User: The target is a type II toxin-antitoxin system PemK/MazF family toxin from Limosilactobacillus fermentum.

Target sequence: MRNTNVKPGELYLFEFWYQNNKRREPYGKIRPVLIMEVKKDKLLLAQVTSQYDKKSDYIKLQYSPIKDWEEAQLLKPSWIDMGQNSLRFVNRHEANLKKIGSLTPEDILRAVNYWHHHKEWQQKFIKEHPQPKEPTRNKQKEGPKHGR

Starting minibinder sequence: MEEEISESFLSLLKTVFKWYEEKAKKKEKVFISSEFLKSIFNFFLYLIDKKEKIDKDLKKEMEKAMKSYPQNPEGFLPFLKTMEKVLKILLENF

Folding the sequences together gives this model.
């Protein structure tokens, strides 16, 4: 029916289940998700959160800001977790979804950029900040251990 | 799984390009920033490189469209048509 026509780019409230050792437990609270793709029997979801400030600078590189969060009908500034291992396929027929709104095109493009580049950015971050803000001696790793 | 997720991002981009095209057809002012153009370009290059059978002339068409769009508002609709062509070819090769 038309009232359950889920589309990519839309935001929904969804109850995420934590699955560990084949147990299904409520992960906690119902939270916003972005619909990435709709397949016949599966949805690809990305988690949306307002809890960004306490994440490390490394982890923040996979979190795409939703700049137009008011237009998307979110209640506060929010981010999408675009980490490679954070996107989830879920069974479409078992999902309980309540529509919130839709991302703007710019926020969708930003999310694609974060997903595509976050591993590269994170690897660069590690190389450029091996010991951030320490009394450093500017000493490289002694020799190219991985090169030779 | 990485290819499934990449196909999902093409589906998202299809939604975005349709939105921009509809706005442009209504003569509404529409703009994609240089940052997002670079993101689209790099993402499509990444996918084209993964699909060896895709015609190399497609990269040349992308580069031409990218050069002309950011500095020329009159290139917006032709830019969209080029990006939609690339998107269609990428989707056909998944």
């Amino acid at each position: 029916m038309r009232n359950t026509n889920v589309k990519p780019g839309e935001l929904y409230l969804f109850e995420f289940w934590y699955q560990n050792n084949k147990r299904r437990e409520p992960y906690g609270k119902i939270r916003p998700v972005l619909i990435m793709e709709v397949k016949k029997d599966k949805l690809l979801l990305a988690q949306v959160t307002s809890q960004y400030d306490k994440k490390s600078d490394y982890i923040k590189l996979q979190y795409s800001p939703i700049k137009d969060w008011e237009e998307a009908q979110l209640l506060k500034p929010s981010w999408i977790d675009m980490g490679q291992n954070s996107l989830r396929f879920v069974n479409r027929h078992e999902a309980n979804l309540k529509k919130i709104g839709s991302l703007t095109p710019e926020d969708i493009l930003r999310a694609v950029n974060y997903w595509h580049h976050h591993k590269e950015w994170q690897q660069k971050f590690i190389k450029e900040h091996p010991q951030p803000k320490e009394p450093t001696r500017n000493k490289q790793k002694e020799g190219p251990k991985h090169g030779r | 799984m990485e290819e499934e997720i990449s196909e999902s991002f093409l589906s998202l981009l299809k939604t975005v390009f349709k939105w921009y095209e509809e706005k442009a057809k209504k003569k509404e002012k529409v703009f994609i920033s240089s940052e997002f153009l670079k993101s689209i370009f790099n993402f499509f290059l990444y996918l084209i490189d993964k699909k060896e059978k895709i015609d190399k002339d497609l990269k040349k068409e992308m580069e031409k469209a990218m050069k002309s769009y950011p500095q020329n508002p009159e290139g917006f609709l032709p830019f969209l048509k080029t990006m939609e062509k690339v998107l269609k070819i990428l989707l056909e090769n998944f």

Advisor: All structures and binding effects discussed here are computed, and none of these binders has been made or measured.

User: True or false: the I32R variant binds the target less tightly than the starting design does.

Advisor: True, it is predicted to bind less tightly. I32, in a binder loop, only grazes the target's L109, and with arginine there the binder cannot be placed reliably. A charged side chain may be unwelcome beside that leucine, or it may unsettle the loop. I32 stays.

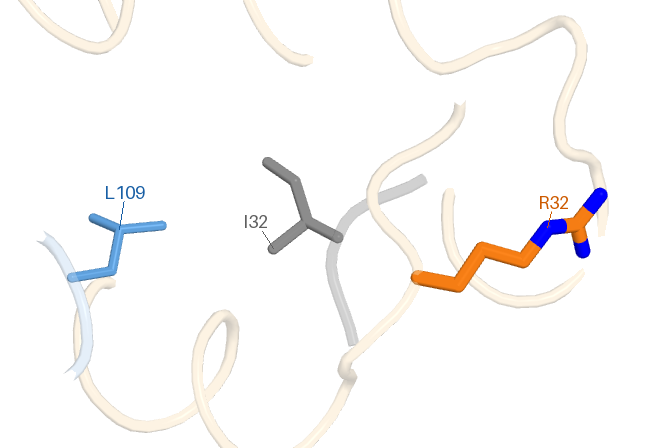
I32R beside the target's L109, with the old side chain in gray, the new one in orange and target residues in blue. The close-ups each come from a single predicted structure, whose polar contacts are dashed; the text follows the consensus of the predictions, so the two can differ.

User: Categorise E2D: affinity-enhancing, affinity-reducing, or affinity-neutral.

Advisor: Affinity-neutral, as predicted. Near the start of the binder's first helix, E2 brushes the target's Q84, whereas the shorter aspartate brushes W115. The binder's I5 also picks up the target's L44, without evident benefit. The starting design remains the best design so far.

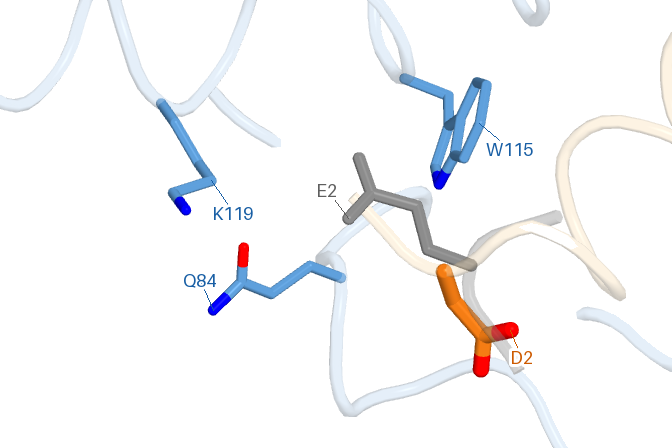
E2D with the target's Q84, W115 and K119.

User: Is E4M expected to be affinity-enhancing or affinity-reducing?

Advisor: It is expected to be neither. Glutamate and methionine both rest against the target's F89 from the first helix. The nonpolar stem of glutamate may already supply what that ring needs, and E4 is retained.

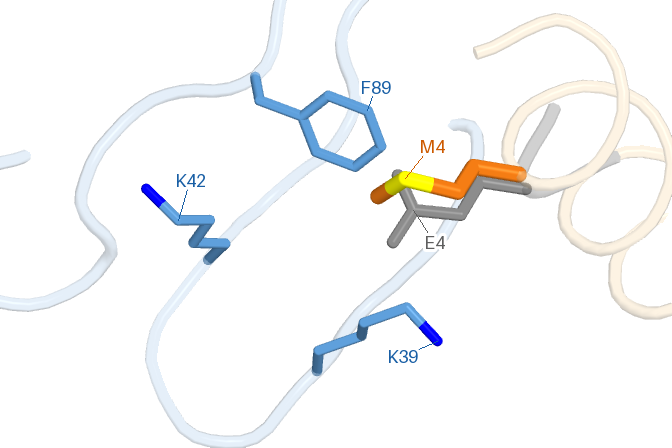
E4M with the target's K39, K42 and F89.

User: How does S8M change affinity for the target?

Advisor: It is predicted to lower it greatly. S8, in the first helix, sits against the target's E37 and hydrogen bonds to it. With methionine, the modelled complex has no dependable arrangement. Losing the hydroxyl and adding bulk at a close approach could both contribute, so serine stays.

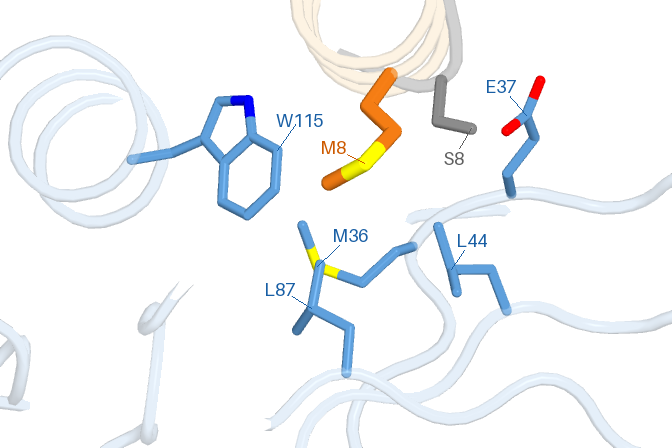
S8M with the target's M36, E37, L44, L87 and W115.

User: True or false: the E2T variant binds less tightly than the best design so far.

Advisor: False; predicted binding is roughly equal. Like aspartate, threonine trades a faint touch on the target's Q84 for one on W115. The charge at this position seems to matter little, and the replacement is not kept.

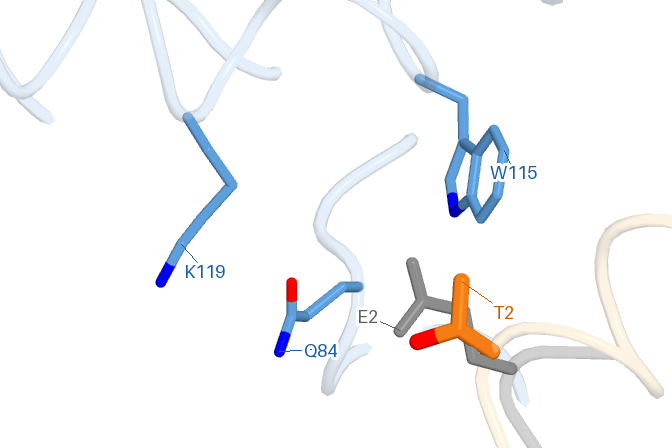
E2T with the target's Q84, W115 and K119.

User: Which category fits F36N: enhancing, reducing or neutral?

Advisor: Affinity-enhancing in the predictions, and by a large margin. F36, in the binder's second helix, lies against the target's E106, L109 and R110. Asparagine keeps the L109 contact and hydrogen bonds to both the side chain and the backbone of E106. The binder's Y20 and S33 also gain hydrogen bonds to E106, and its E4 forms a salt bridge with the target's K39.

The likely explanation is that a small amide satisfies polar groups that the phenyl ring could only cover, while letting its neighbours reach them too. F36N becomes the best design so far.

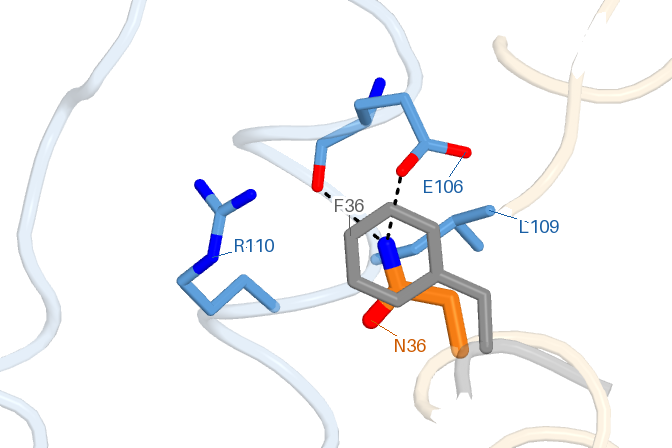
F36N with the target's E106, L109 and R110.

User: Should E35Q be expected to enhance or reduce affinity?

Advisor: Neither is expected. This second-helix position has no lasting contact with the target as glutamate or as glutamine. A hydrogen bond appears elsewhere, between the binder's S11 and the target's E37, but brings no clear gain. The design keeps E35.

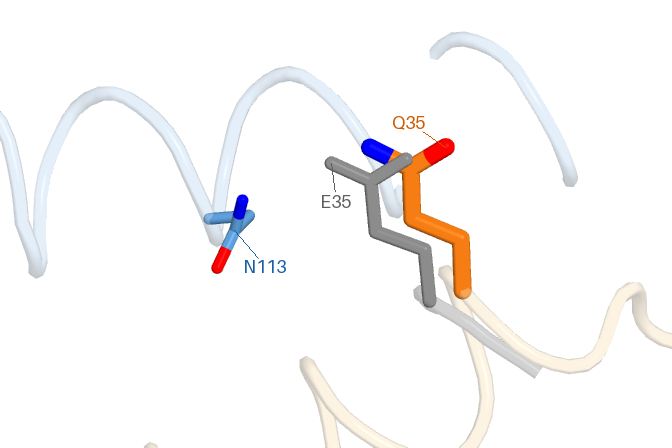
E35Q with the target's N113.

User: What does S8W do to affinity?

Advisor: It probably lowers it, going by the predictions. Tryptophan spreads across the target's E37, K39, L44 and F89, and the binder's S6 now meets W115. However, the serine's hydrogen bond to E37 is gone, and the binder's E4 loses both its salt bridge to K39 and its contact with F89.

Together with methionine, this suggests that the spot suits a small hydrogen-bonding residue better than a bulky one, even one that touches more of the target. S8 stays.

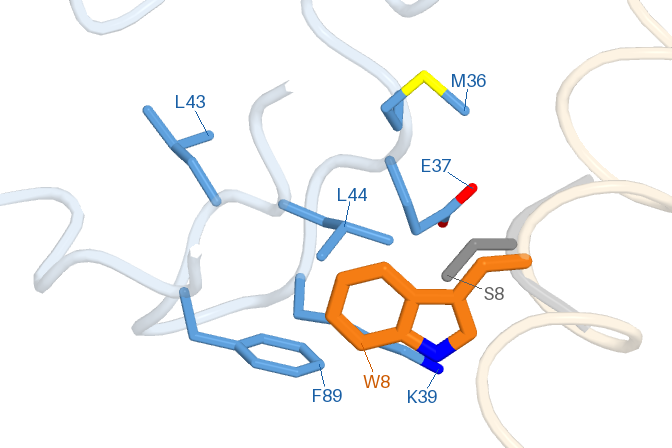
S8W with the target's M36, E37, K39, L43, L44 and F89.

User: True or false: N42T weakens binding relative to the best design so far.

Advisor: False; computed binding is about the same. From the second helix, asparagine and threonine alike only skim the target's H116 and H117. Exchanging small polar residues here changes little, and N42 remains.

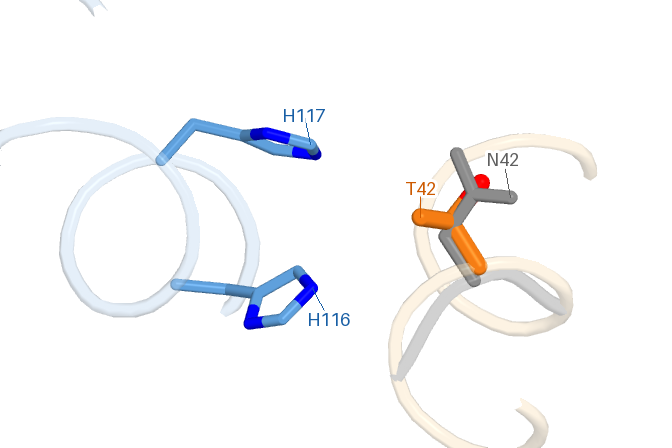
N42T with the target's H116 and H117.

User: Categorise F9L by its effect on affinity.

Advisor: It is predicted to be affinity-enhancing. F9, in the first helix, nestles among the target's M36, M82, V112 and W115. Leucine gives up M82 and holds the rest. The contacts alone do not explain the gain, though a smaller hydrophobic side chain may fit this nonpolar patch more comfortably. The best design so far is now F9L+F36N.

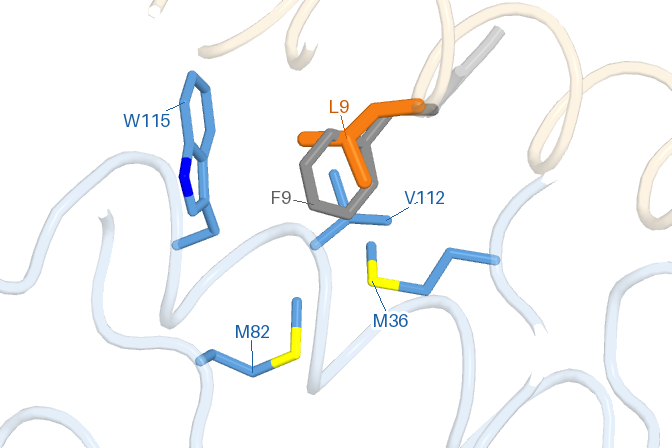
F9L with the target's M36, M82, V112 and W115.

User: Is S39G expected to be enhancing or reducing?

Advisor: It is expected to be enhancing. S39, in the second helix, touches and hydrogen bonds to the target's N113. Glycine gives that up and makes a backbone hydrogen bond to the target's H117. The binder's N36 gains a contact with R110 and a backbone hydrogen bond to N113, and its Y20 reaches L109, although its L9 loses touch with M36.

Glycine usually costs helix stability, but here removing the side chain may let the helix settle closer to the target. The replacement is carried forward, making F9L+F36N+S39G the best design so far.

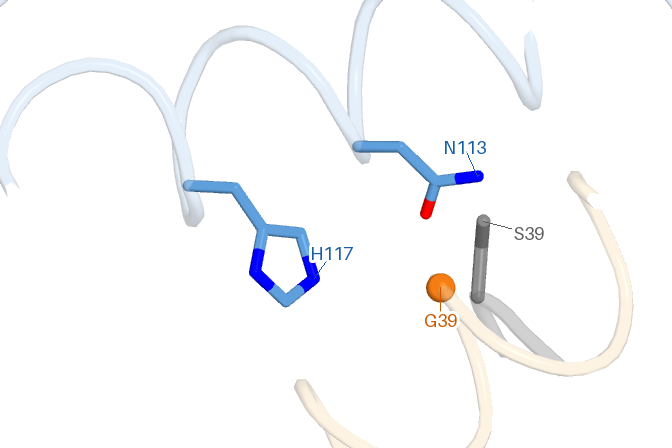
S39G with the target's N113 and H117.

User: How does F31E change affinity?

Advisor: It is predicted to leave it about unchanged. This binder loop position has only marginal contact with the target's E106 before and after. The new negative charge is presumably too peripheral for repulsion to matter. F31 is retained.

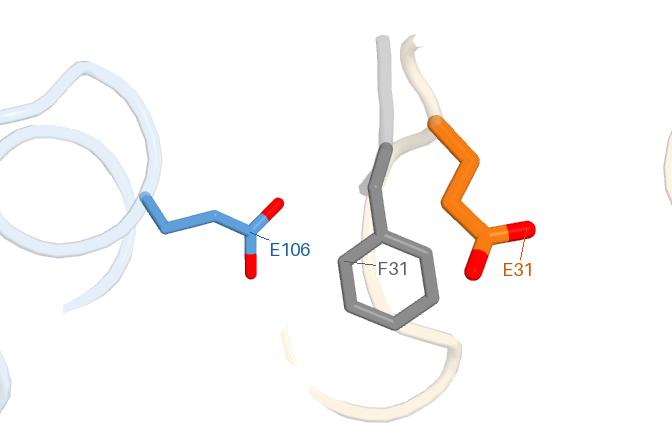
F31E with the target's E106.

User: True or false: the L12I variant binds less tightly than the best design so far.

Advisor: False; the two are predicted to bind about equally. From the first helix, either isomer fits against the target's P8, M36 and I108, so this hydrophobic patch appears to tolerate different branching. A salt bridge between the binder's E4 and the target's K42 disappears without a clear penalty. L12 stays.

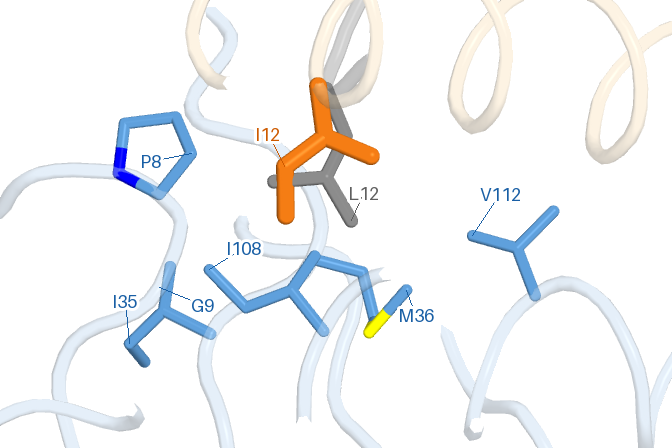
L12I with the target's P8, G9, I35, M36, I108 and V112.

User: Is E2L best classed as enhancing, reducing or neutral?

Advisor: Neutral for predicted affinity. In the best design so far, E2 leans on the target's W115 and forms a salt bridge with K119. Leucine loses that pairing and only brushes Q84 and W115. Salt bridges exposed to water often contribute little, which may be the case here. The replacement is not adopted.

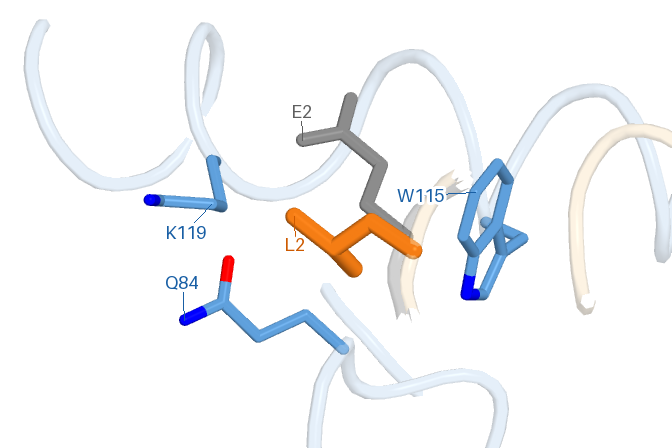
E2L with the target's Q84, W115 and K119.

User: Would Y46R be expected to raise or lower affinity?

Advisor: It is expected to do neither. Y46, in the second helix, lies against the target's H116. Arginine preserves that contact and adds a salt bridge to the target's E120, but the cost of drawing charged groups out of water may offset their attraction. Y46 remains.

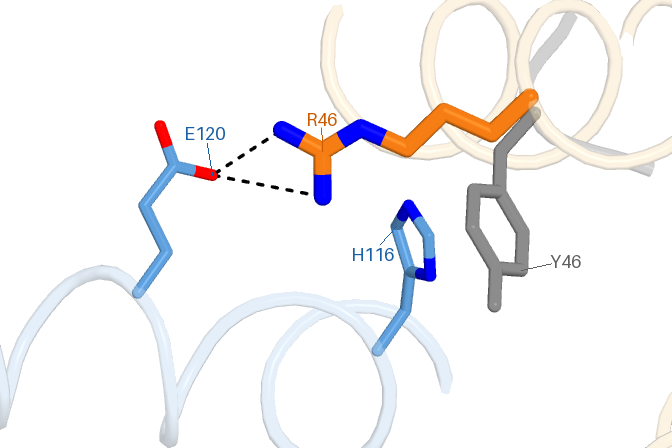
Y46R with the target's H116 and E120.

User: What happens to affinity with S33N?

Advisor: Probably little, according to the predictions. S33, in the binder's loop, hydrogen bonds to the target's E106 through both its backbone and its hydroxyl. Asparagine retains only the backbone bond, and the salt bridge from the binder's E4 to the target's K39 also drops away. Neither lost interaction seems essential, though the design keeps S33.

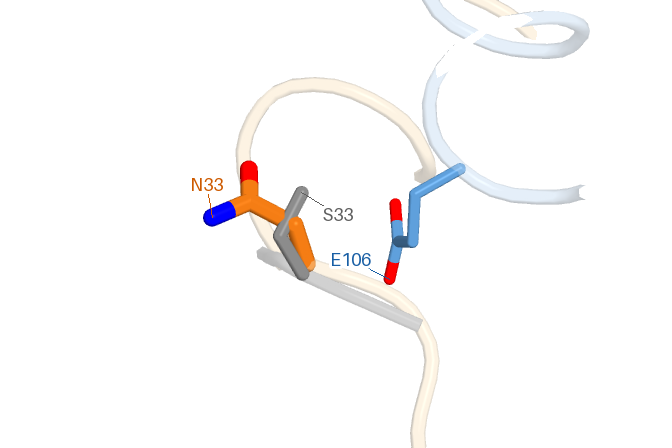
S33N with the target's E106.

User: True or false: E2I loosens binding compared with the best design so far.

Advisor: False; modelled binding is roughly equal. Isoleucine sits against the target's Q84 and W115 and gives up the salt bridge to K119. Acidic, polar and hydrophobic replacements have all been neutral here, suggesting that this end of the helix is permissive. E2 stays.

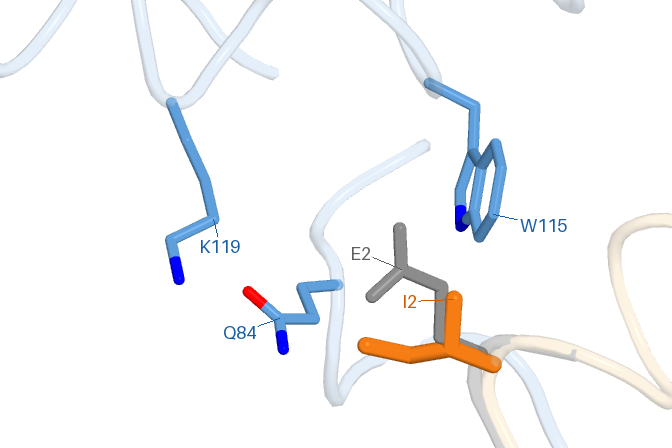
E2I with the target's Q84, W115 and K119.

User: Categorise N42H: enhancing, reducing or neutral.

Advisor: Its predicted effect on affinity is neutral. N42 now rests against the target's H117, and histidine does the same without adding a hydrogen bond. As with threonine, nothing is clearly gained, and N42 is retained.

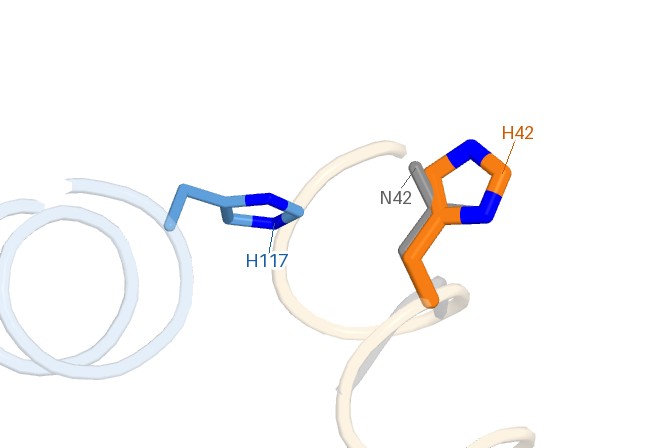
N42H with the target's H117.

User: Which design is best overall?

Advisor: It is F9L+F36N+S39G, which has a confidently modelled interface and is predicted to bind far better than the starting design.

Final sequence: MEEEISESLLSLLKTVFKWYEEKAKKKEKVFISSENLKGIFNFFLYLIDKKEKIDKDLKKEMEKAMKSYPQNPEGFLPFLKTMEKVLKILLENF

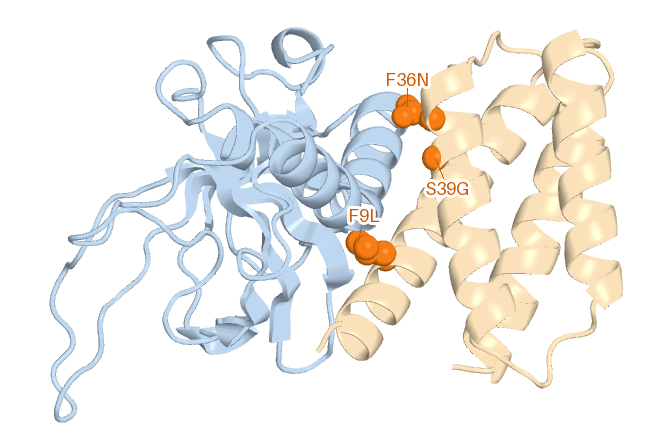
The whole final complex, with the target in pale blue, the binder in pale orange and the side chains that differ from the start as orange spheres.

User: What does this target want from a binder?

Advisor: The predictions favor a hydrophobic centre with compact residues at the polar borders. The binder's I5, L9, L12, L13, V16, W19, Y20, I32, I40 and F43 cover a largely nonpolar target surface that includes P8, M36, L87, P105, I108, L109, V112 and W115. Most of those binder positions are not varied, so their roles rest on modelled contacts. Leucine is preferred to phenylalanine at position 9, and leucine or isoleucine serves at 12.

At the borders, the predictions favor asparagine at binder position 36 to hydrogen bond with the target's E106, serine at 8 to pair with its E37, and glycine at 39, where the second helix passes its N113 and H117. Binder positions 2, 4, 31, 33, 35, 42 and 46 tolerate the replacements tried, and adding a peripheral salt bridge brings no clear benefit. The choices to avoid are bulky side chains at 8, arginine at 32, and a phenyl ring at 36, where a small amide can meet the target's polar groups.